# Single substitutions in a nanobody against diaminopimelate epimerase

A glycine flanked by two leucines is the most distinctive residue of this site on diaminopimelate epimerase. It sits in a loop and, having no side chain, presents bare backbone beside a largely hydrophobic surface.

Target sequence: MRFWKYHGIGNDFILVEDFLGNLLDCAPALAEALCHRNFGIGGDGLVLITQDQGLYTMRIFNPDGTEAEMCGNAIRCVADHLFVQGYAAGETLYIDTLSGVKEISRVGDLYAVDMGEPQFSGADLPSGGAQAVETSRGSLQVYPVSMGNPHGVVFVDDLPAVDFSRLGPVLEKHPMWPAHANIEFVGVQHATALQVKVWERGAGPTLACGTGACAAAVWAARLGLAERQVTVQLPGGHLQIRWEDNNHVWMIGPAVRVFEGYYHNNIS

Starting nanobody (VHH): QLQLVESGGGLVQAGGSMRLSCAASRNIRIIIMGWHRQAPGKQRELVAKIAVANAEYADSVKGRFTISRDNTKNTVYLQMNSLKVEDTAVYYCAALSLATGQYYWGQGTQVTVSS

Folding the sequences together gives this model.
């Protein structure tokens, strides 16, 4: 089985072309096998690229076999693959996902993804908006926003000094959230630069979170801490975030093809 | 605890200028600093506020007042030009911590504009 190993700022994926959808039924088991770092190829997920009537679809399977609806790092990798393989023309792609069709533009050596509009109220967010949360390390103001999934943004003076492993779980699972949330600890470097560490809902610390970078940038701009166009530094690299006048948030970042090969699979 | 110390108030003739200063007791990077004023018999109102990326002004002072900050001195300034009698008020320095949501107030400084 032919594959391409990609990453978007340290979030790594095994990309497989499955244009007819023949692998979808075995994809959970295939993801468990391939994503394993010691016994498989290794990756944060398996990405199947399917096609229906000229519309490419991205399907993402986690190492535990569960399916993700969307990932901003994965979709940049899919976009690069489609361009490098010559399957796409021009500078703009539309890729279908379980969360709908996404627009991706090629911008030099980078990919810009339309991440949609931020929502400051909704079923997954607290009804009261921003609120103080008492922790063992004092009171923290939490700024809720959705980028399609719930986020709590927390501004701090000294990001390296944050007790991330203690505070992350407390804020993720705090009763303010109907269904838990991703938590962004944000340091403001200057008006066009943020530093962010993300505690992902259900996953803990990660190298890269596209929607987390968007959430951090949106609240920083709304509060006057940053401009609407910023660079967000994550543990895995940098993303540029643009909150446009039409209220759409664009995420611009790299996609890196690391290697390609053939997987010898006896099961699927 | 954040403490705020205002200085620079006093008496000035209409059309004159004055500069107010507010020194904070600690770093102001993720703190919105600002000035409010309260004229006799009126409610306290925002005059200007400043964060890292932007400043905002009340309509009544736009083009006449300028807020600025010096992060190395943890100090915010309000430059007031073309002063009018209606600018007469007690001016309060204020700070909002975006880390904690807490508000802090200075003791106020009187600005009196004579005709």
């Amino acid at each position: 089985m032919r594959f391409w190993k990609y990453h978007g700022i340290g979030n790594d994926f095994i990309l497989v072309e499955d244009f007819l959808g023949n692998l979808l039924d075995c994809a959970p088991a295939l993801a468990e096998a391939l994503c394993h770092r010691n016994f498989g190829i290794g990756g944060d997920g398996l990405v199947l690229i399917t096609q229906d009537q000229g519309l490419y679809t991205m399907r993402i399977f986690n190492p535990d076999g569960t399916e993700a609806e969307m990932c901003g790092n994965a979709i940049r990798c899919v976009a690069d693959h489609l361009f490098v393989q010559g399957y796409a023309a021009g500078e703009t792609l539309y890729i279908d996902t379980l969360s709908g069709v996404k627009e991706i533009s090629r911008v030099g050596d980078l990919y810009a993804v339309d991440m949609g509009e931020p929502q400051f109220s909704g079923a997954d967010l607290p009804s009261g908006g921003a609120q103080a949360v008492e922790t063992s390390r004092g009171s923290l103001q939490v700024y809720p926003v959705s980028m399609g999934n719930p986020h709590g943004v927390v501004f701090v003076d000294d990001l390296p000094a944050v007790d991330f492993s203690r505070l992350g779980p407390v804020l993720e699972k705090h009763p303010m959230w109907p269904a838990h949330a991703n938590i962004e600890f944000v340091g403001v470097q200057h008006a066009t630069a943020l530093q962010v560490k993300v505690w992902e809902r259900g996953a803990g610390p990660t190298l890269a979170c596209g929607t987390g970078a968007c959430a951090a940038a949106v609240w920083a701009a709304r509060l006057g801490l940053a401009e609407r166009q910023v660079t967000v530094q994550l543990p895995g690299g940098h993303l540029q975030i643009r909150w446009e006048d039409n209220n759409h948030v664009w995420m611009i970042g790299p996609a890196v093809r690391v290697f390609e090969g053939y997987y010898h699979n006896n099961i699927s | 605890q954040l403490q705020l110390v205002e200085s620079g108030g006093g008496l000035v003739q209409a059309g004159g200028s004055m500069r107010l200063s507010c020194a904070a007791s600690r770093n102001i990077r993720i703190i919105i600093m600002g000035w409010h004023r309260q004229a006799p018999g009126k409610q306290r109102e925002l005059v200007a506020k400043i964060a890292v990326a932007n400043a905002e002004y009340a309509d009544s002072v736009k083009g006449r007042f300028t807020i600025s900050r010096d992060n190395t001195k943890n100090t915010v300034y309000l430059q007031m030009n073309s002063l009018k009698v209606e600018d007469t008020a007690v001016y309060y320095c204020a700070a909002l911590s975006l880390a904690t949501g807490q508000y802090y107030w200075g003791q106020g400084t009187q600005v009196t504009v004579s005709s």

Numbering runs sequentially along each chain and follows no antibody scheme. Every structure and outcome here is computed, and none rests on a binding measurement.

At the start, binder Ile30 in CDR1 lies against target Phe155, Val156, Asp157 and Val188. CDR2 meets the target loop around Gly224, while CDR3 reaches target Gln141, Tyr143, Leu223 and Leu225. Each candidate is compared with the working design, meaning the best sequence up to that point.

## L98D

With L98D in CDR3, the candidate comes out far behind the starting design in the prediction. Binder Leu98 rests against target Leu223 and Leu225, and its backbone hydrogen-bonds to target Tyr143. With aspartate, the nanobody cannot be placed reliably. A charge is costly to bury among leucines, which probably compounds the loss of hydrophobic contact. Leu98 stays.

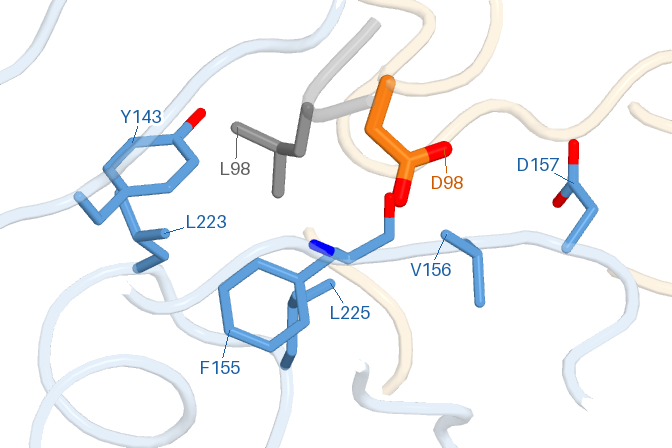
L98D laid onto the earlier pose, with the old side chain in gray, the new one in orange and target residues, including Tyr143, Leu223 and Leu225, in blue. In every panel, a dashed line is a polar contact in that particular model; some don't hold up in repeat predictions, and the text doesn't count them.

## A51L

A51L, in CDR2, also comes out far behind and is dropped. Binder Ala51 sits against target Gly224, whereas the leucine version has no dependable modelled complex. A methyl group touching a glycine implies that the chains pass very close, likely too close for a longer side chain.

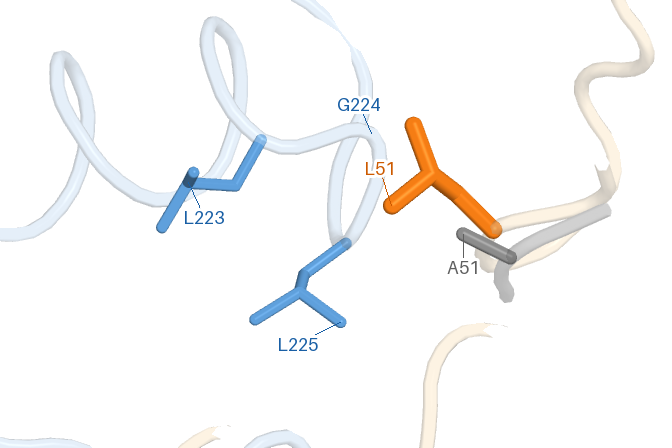
A51L overlaid on the earlier pose beside target Leu223, Gly224 and Leu225.

## R29I

The prediction puts R29I, in CDR1, ahead. Binder Arg29 only grazes target Val188 and Leu225, while isoleucine settles against Val188. A compact nonpolar side chain plausibly suits a valine surface better than a long, flexible, charged one. R29I enters the working design.

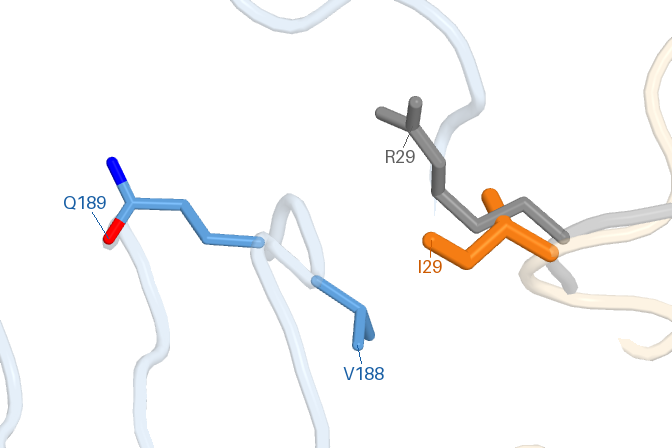
R29I with target Val188 and Gln189.

## L98W

The L98W candidate falls far behind the new working design, so leucine remains. Binder Leu98's packing against target Leu223 and Leu225 gives way to an uncertain placement of the nanobody. Tryptophan is largely nonpolar too, which suggests that hydrophobicity is not enough here and that its broad, rigid ring fits poorly.

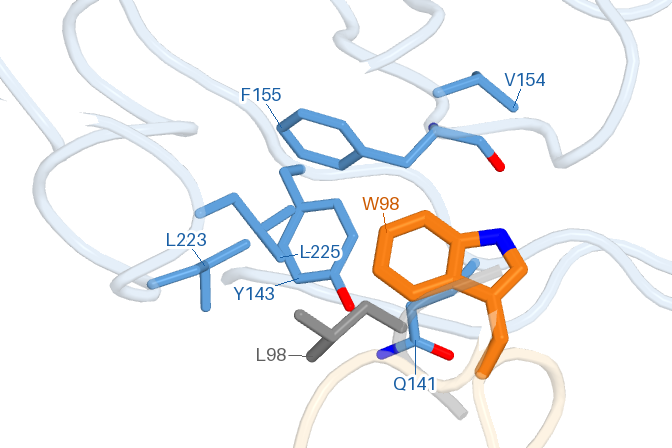
L98W set onto the earlier pose among target residues including Tyr143, Phe155, Leu223 and Leu225.

## I29L

I29L comes out about level in the prediction. Either side chain at binder position 29 lies against target Val188, so this contact seems indifferent to where the chain branches. The working design keeps Ile29.

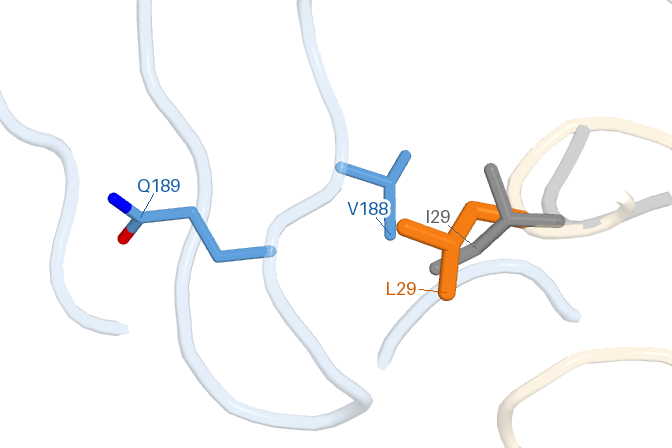
I29L next to target Val188 and Gln189.

## A51V

With A51V, the candidate lands far behind and is set aside. Alanine's contact with target Gly224 is replaced by no trustworthy arrangement at all. Valine is only modestly larger, but it branches right beside the backbone, and even that appears to exceed the available room.

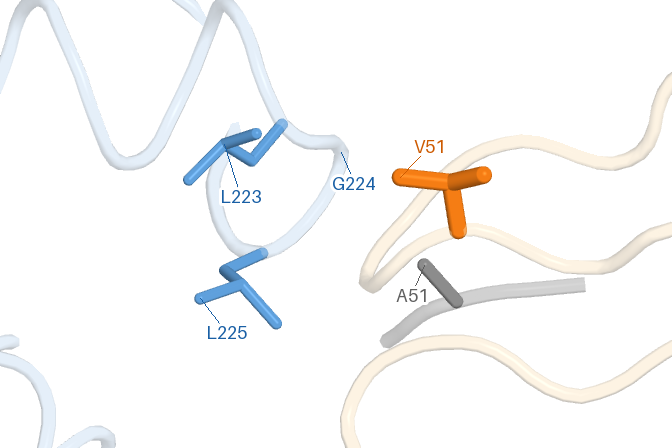
A51V superimposed on the earlier pose, with target Leu223, Gly224 and Leu225.

## A99N

A99N, in CDR3, comes out ahead of the working design. Binder Ala99 makes a backbone-to-backbone hydrogen bond with target Gln141. Asparagine preserves it and adds a hydrogen bond from its side chain to the backbone of target Phe155. The amide can satisfy a polar group that a methyl cannot, which is the likely source of the gain. A99N is carried forward alongside R29I.

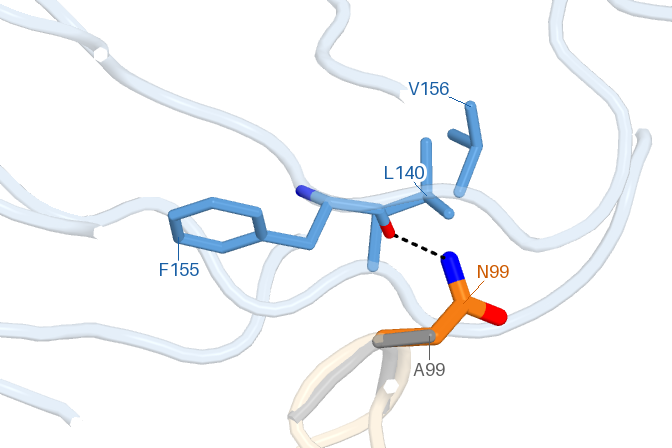
A99N with target Leu140, Phe155 and Val156.

## R26H

The prediction hardly distinguishes R26H, in CDR1, from the working design. Binder Arg26 forms a salt bridge with target Asp157, and histidine makes no consistent contact with the target. The contacts alone would suggest a loss. One possible explanation is that salt bridges near solvent often contribute little, since both charges are well hydrated when apart. Arg26 is retained.

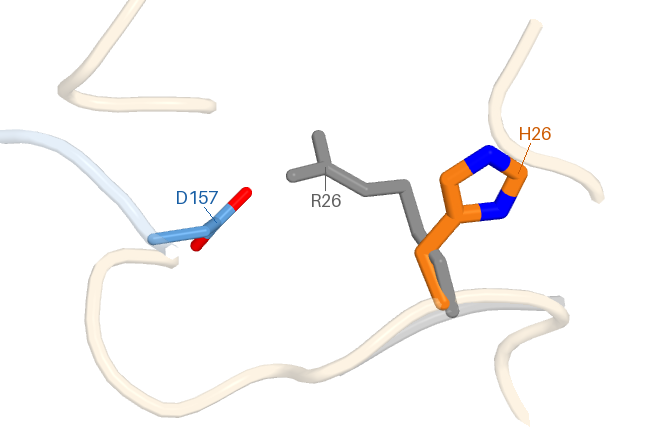
R26H and target Asp157.

## A53G

A53G, in CDR2, leaves the candidate far behind. Binder Ala53 touches target Ala226 and shares a backbone hydrogen bond with target Gly224; with glycine, no convincing complex emerges. Glycine could in principle make the same bond, so the likelier causes are the missing methyl group and a more flexible loop. Alanine stays.

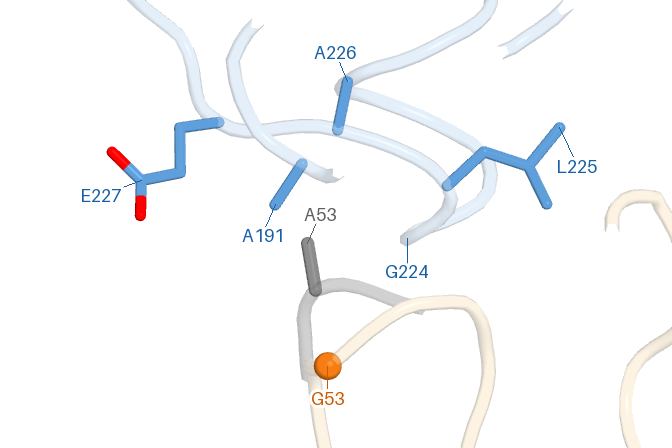
A53G near target Ala191 and the loop from Gly224 to Glu227.

## V52L

In the prediction, the CDR2 substitution V52L comes out ahead. Binder Val52 contacts target Ala191 and Leu225, and in the working design its backbone hydrogen-bonds to that of target Gly224. Leucine keeps that bond and the Leu225 contact, but lies against target His190 in place of Ala191. Its longer reach may fill this space better without disturbing the backbone pairing. V52L joins R29I+A99N in the working design.

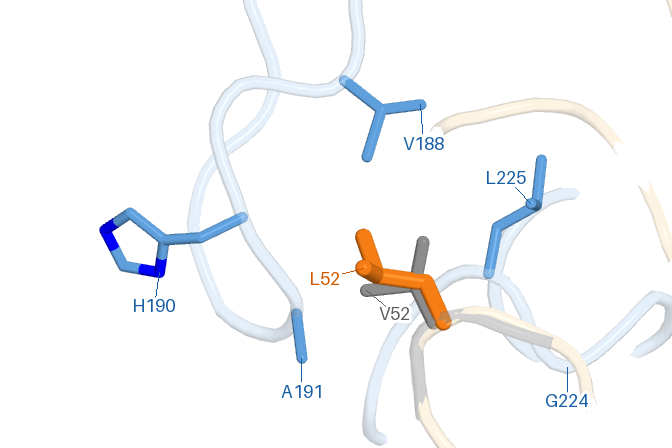
V52L with target Val188, His190, Ala191, Gly224 and Leu225.

## G101Q

The candidate carrying G101Q in CDR3 trails far behind and is not kept. Binder Gly101 only brushes target Gln141, yet with glutamine the modelled placement becomes unreliable. So slight a contact does not explain the result. The loop may need a backbone shape that favors glycine, or it may lack room for a side chain.

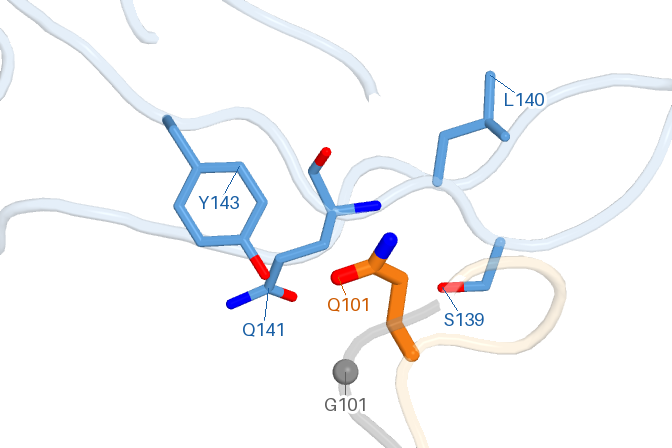
G101Q laid onto the earlier pose beside target Ser139, Leu140, Gln141 and Tyr143.

## A51Y

A51Y comes out far behind in the prediction, leaving the working design unchanged. Alanine fits against target Gly224, but tyrosine yields no well-defined complex. Leucine, valine and tyrosine differ in shape and polarity and all fare badly at this binder position, so size is the simplest shared explanation.

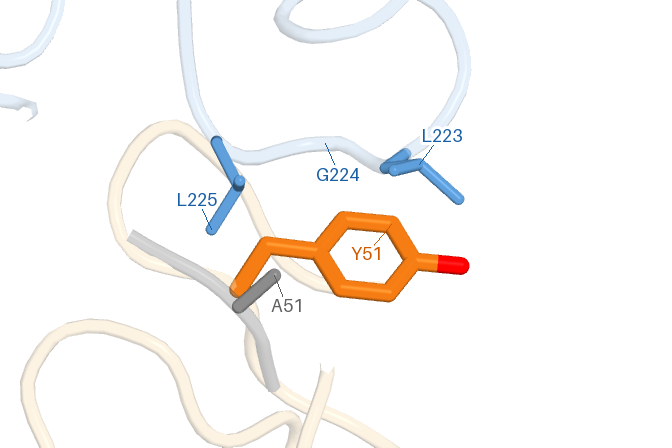
A51Y with target Leu223, Gly224 and Leu225.

## L98I

With L98I, the candidate runs roughly even with the working design. Isoleucine retains leucine's backbone hydrogen bond to target Tyr143 and its contacts with target Leu223 and Leu225, and it also leans on target Tyr143 and Phe155. Touching more residues brings no evident advantage, though an aliphatic side chain of the same size is tolerated. Binder Leu98 is kept.

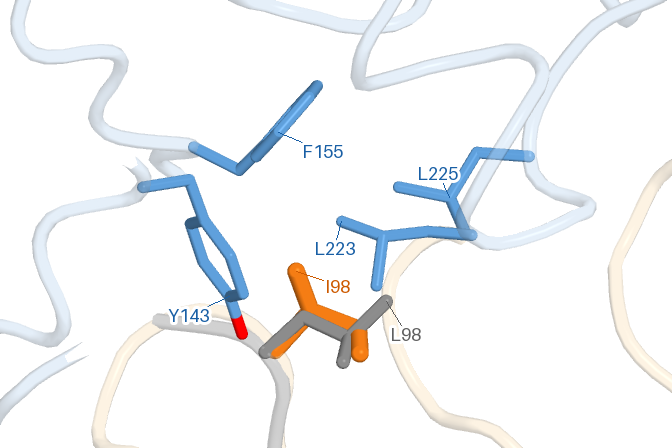
L98I among target Tyr143, Phe155, Leu223 and Leu225.

## L98F

The prediction places L98F far behind, and it is not adopted. Where leucine nestles against target Leu223 and Leu225, phenylalanine leaves the nanobody without a credible position. Taken with aspartate, tryptophan and isoleucine, this points to a spot that suits a medium aliphatic side chain and accommodates neither a negative charge nor an aromatic ring.

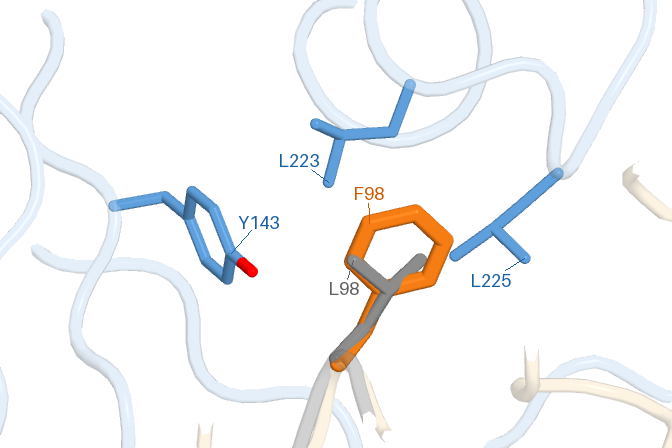
L98F beside target Tyr143, Leu223 and Leu225.

## I32W

I32W, in CDR1, comes out far behind the working design. Binder Ile32 makes only glancing contact with target Leu223, whereas tryptophan presses against that residue and hydrogen-bonds to its backbone. Binder Asn54 also gains packing and a backbone hydrogen bond with target Gly224. These added contacts do not account for the outcome, although the large ring might strain the neighboring loops. Ile32 stays.

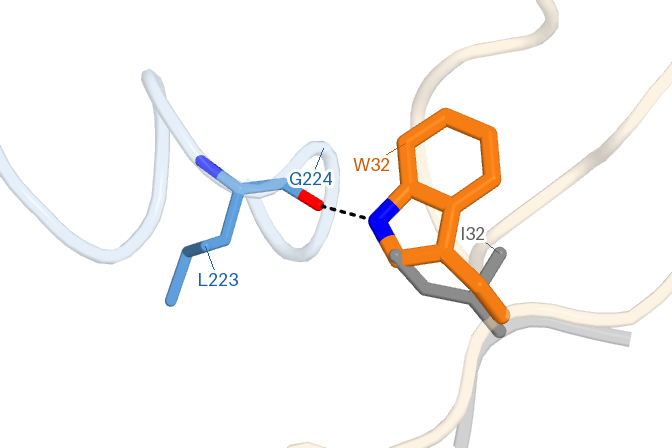
I32W with target Leu223 and Gly224.

## R29I+V52L+A99N

The best design of the series carries R29I+V52L+A99N. It comes out far ahead of the start in the prediction, and its interface is modelled with confidence.

Final sequence: QLQLVESGGGLVQAGGSMRLSCAASRNIIIIIMGWHRQAPGKQRELVAKIALANAEYADSVKGRFTISRDNTKNTVYLQMNSLKVEDTAVYYCAALSLNTGQYYWGQGTQVTVSS

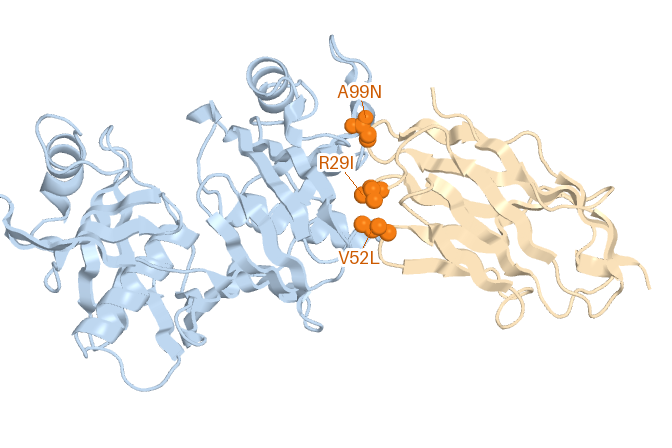
The whole final complex, with the target in pale blue, the binder in pale orange and the side chains of R29I+V52L+A99N as orange spheres.

## What this target wants from a binder

The predictions favor medium aliphatic side chains over the target's hydrophobic surface. That means isoleucine or leucine at binder position 29 against target Val188, leucine at 52 against target His190 and Leu225, and leucine or isoleucine at 98 against target Leu223 and Leu225. Binder Ile30 also packs broadly, though no candidate tests it.

The favored polar contacts mostly involve backbone. Binder Leu52 and Ala53 pair with target Gly224, the backbone of binder Leu98 bonds to target Tyr143, and binder Asn99 pairs with target Gln141 while its amide reaches the backbone of target Phe155. The salt bridge from binder Arg26 appears dispensable.

Small residues are preferred at binder Ala51, Ala53 and Gly101. The predictions argue against enlarging position 51, trimming 53 to glycine, placing glutamine at 101 or tryptophan at 32, and putting aspartate or an aromatic ring at 98.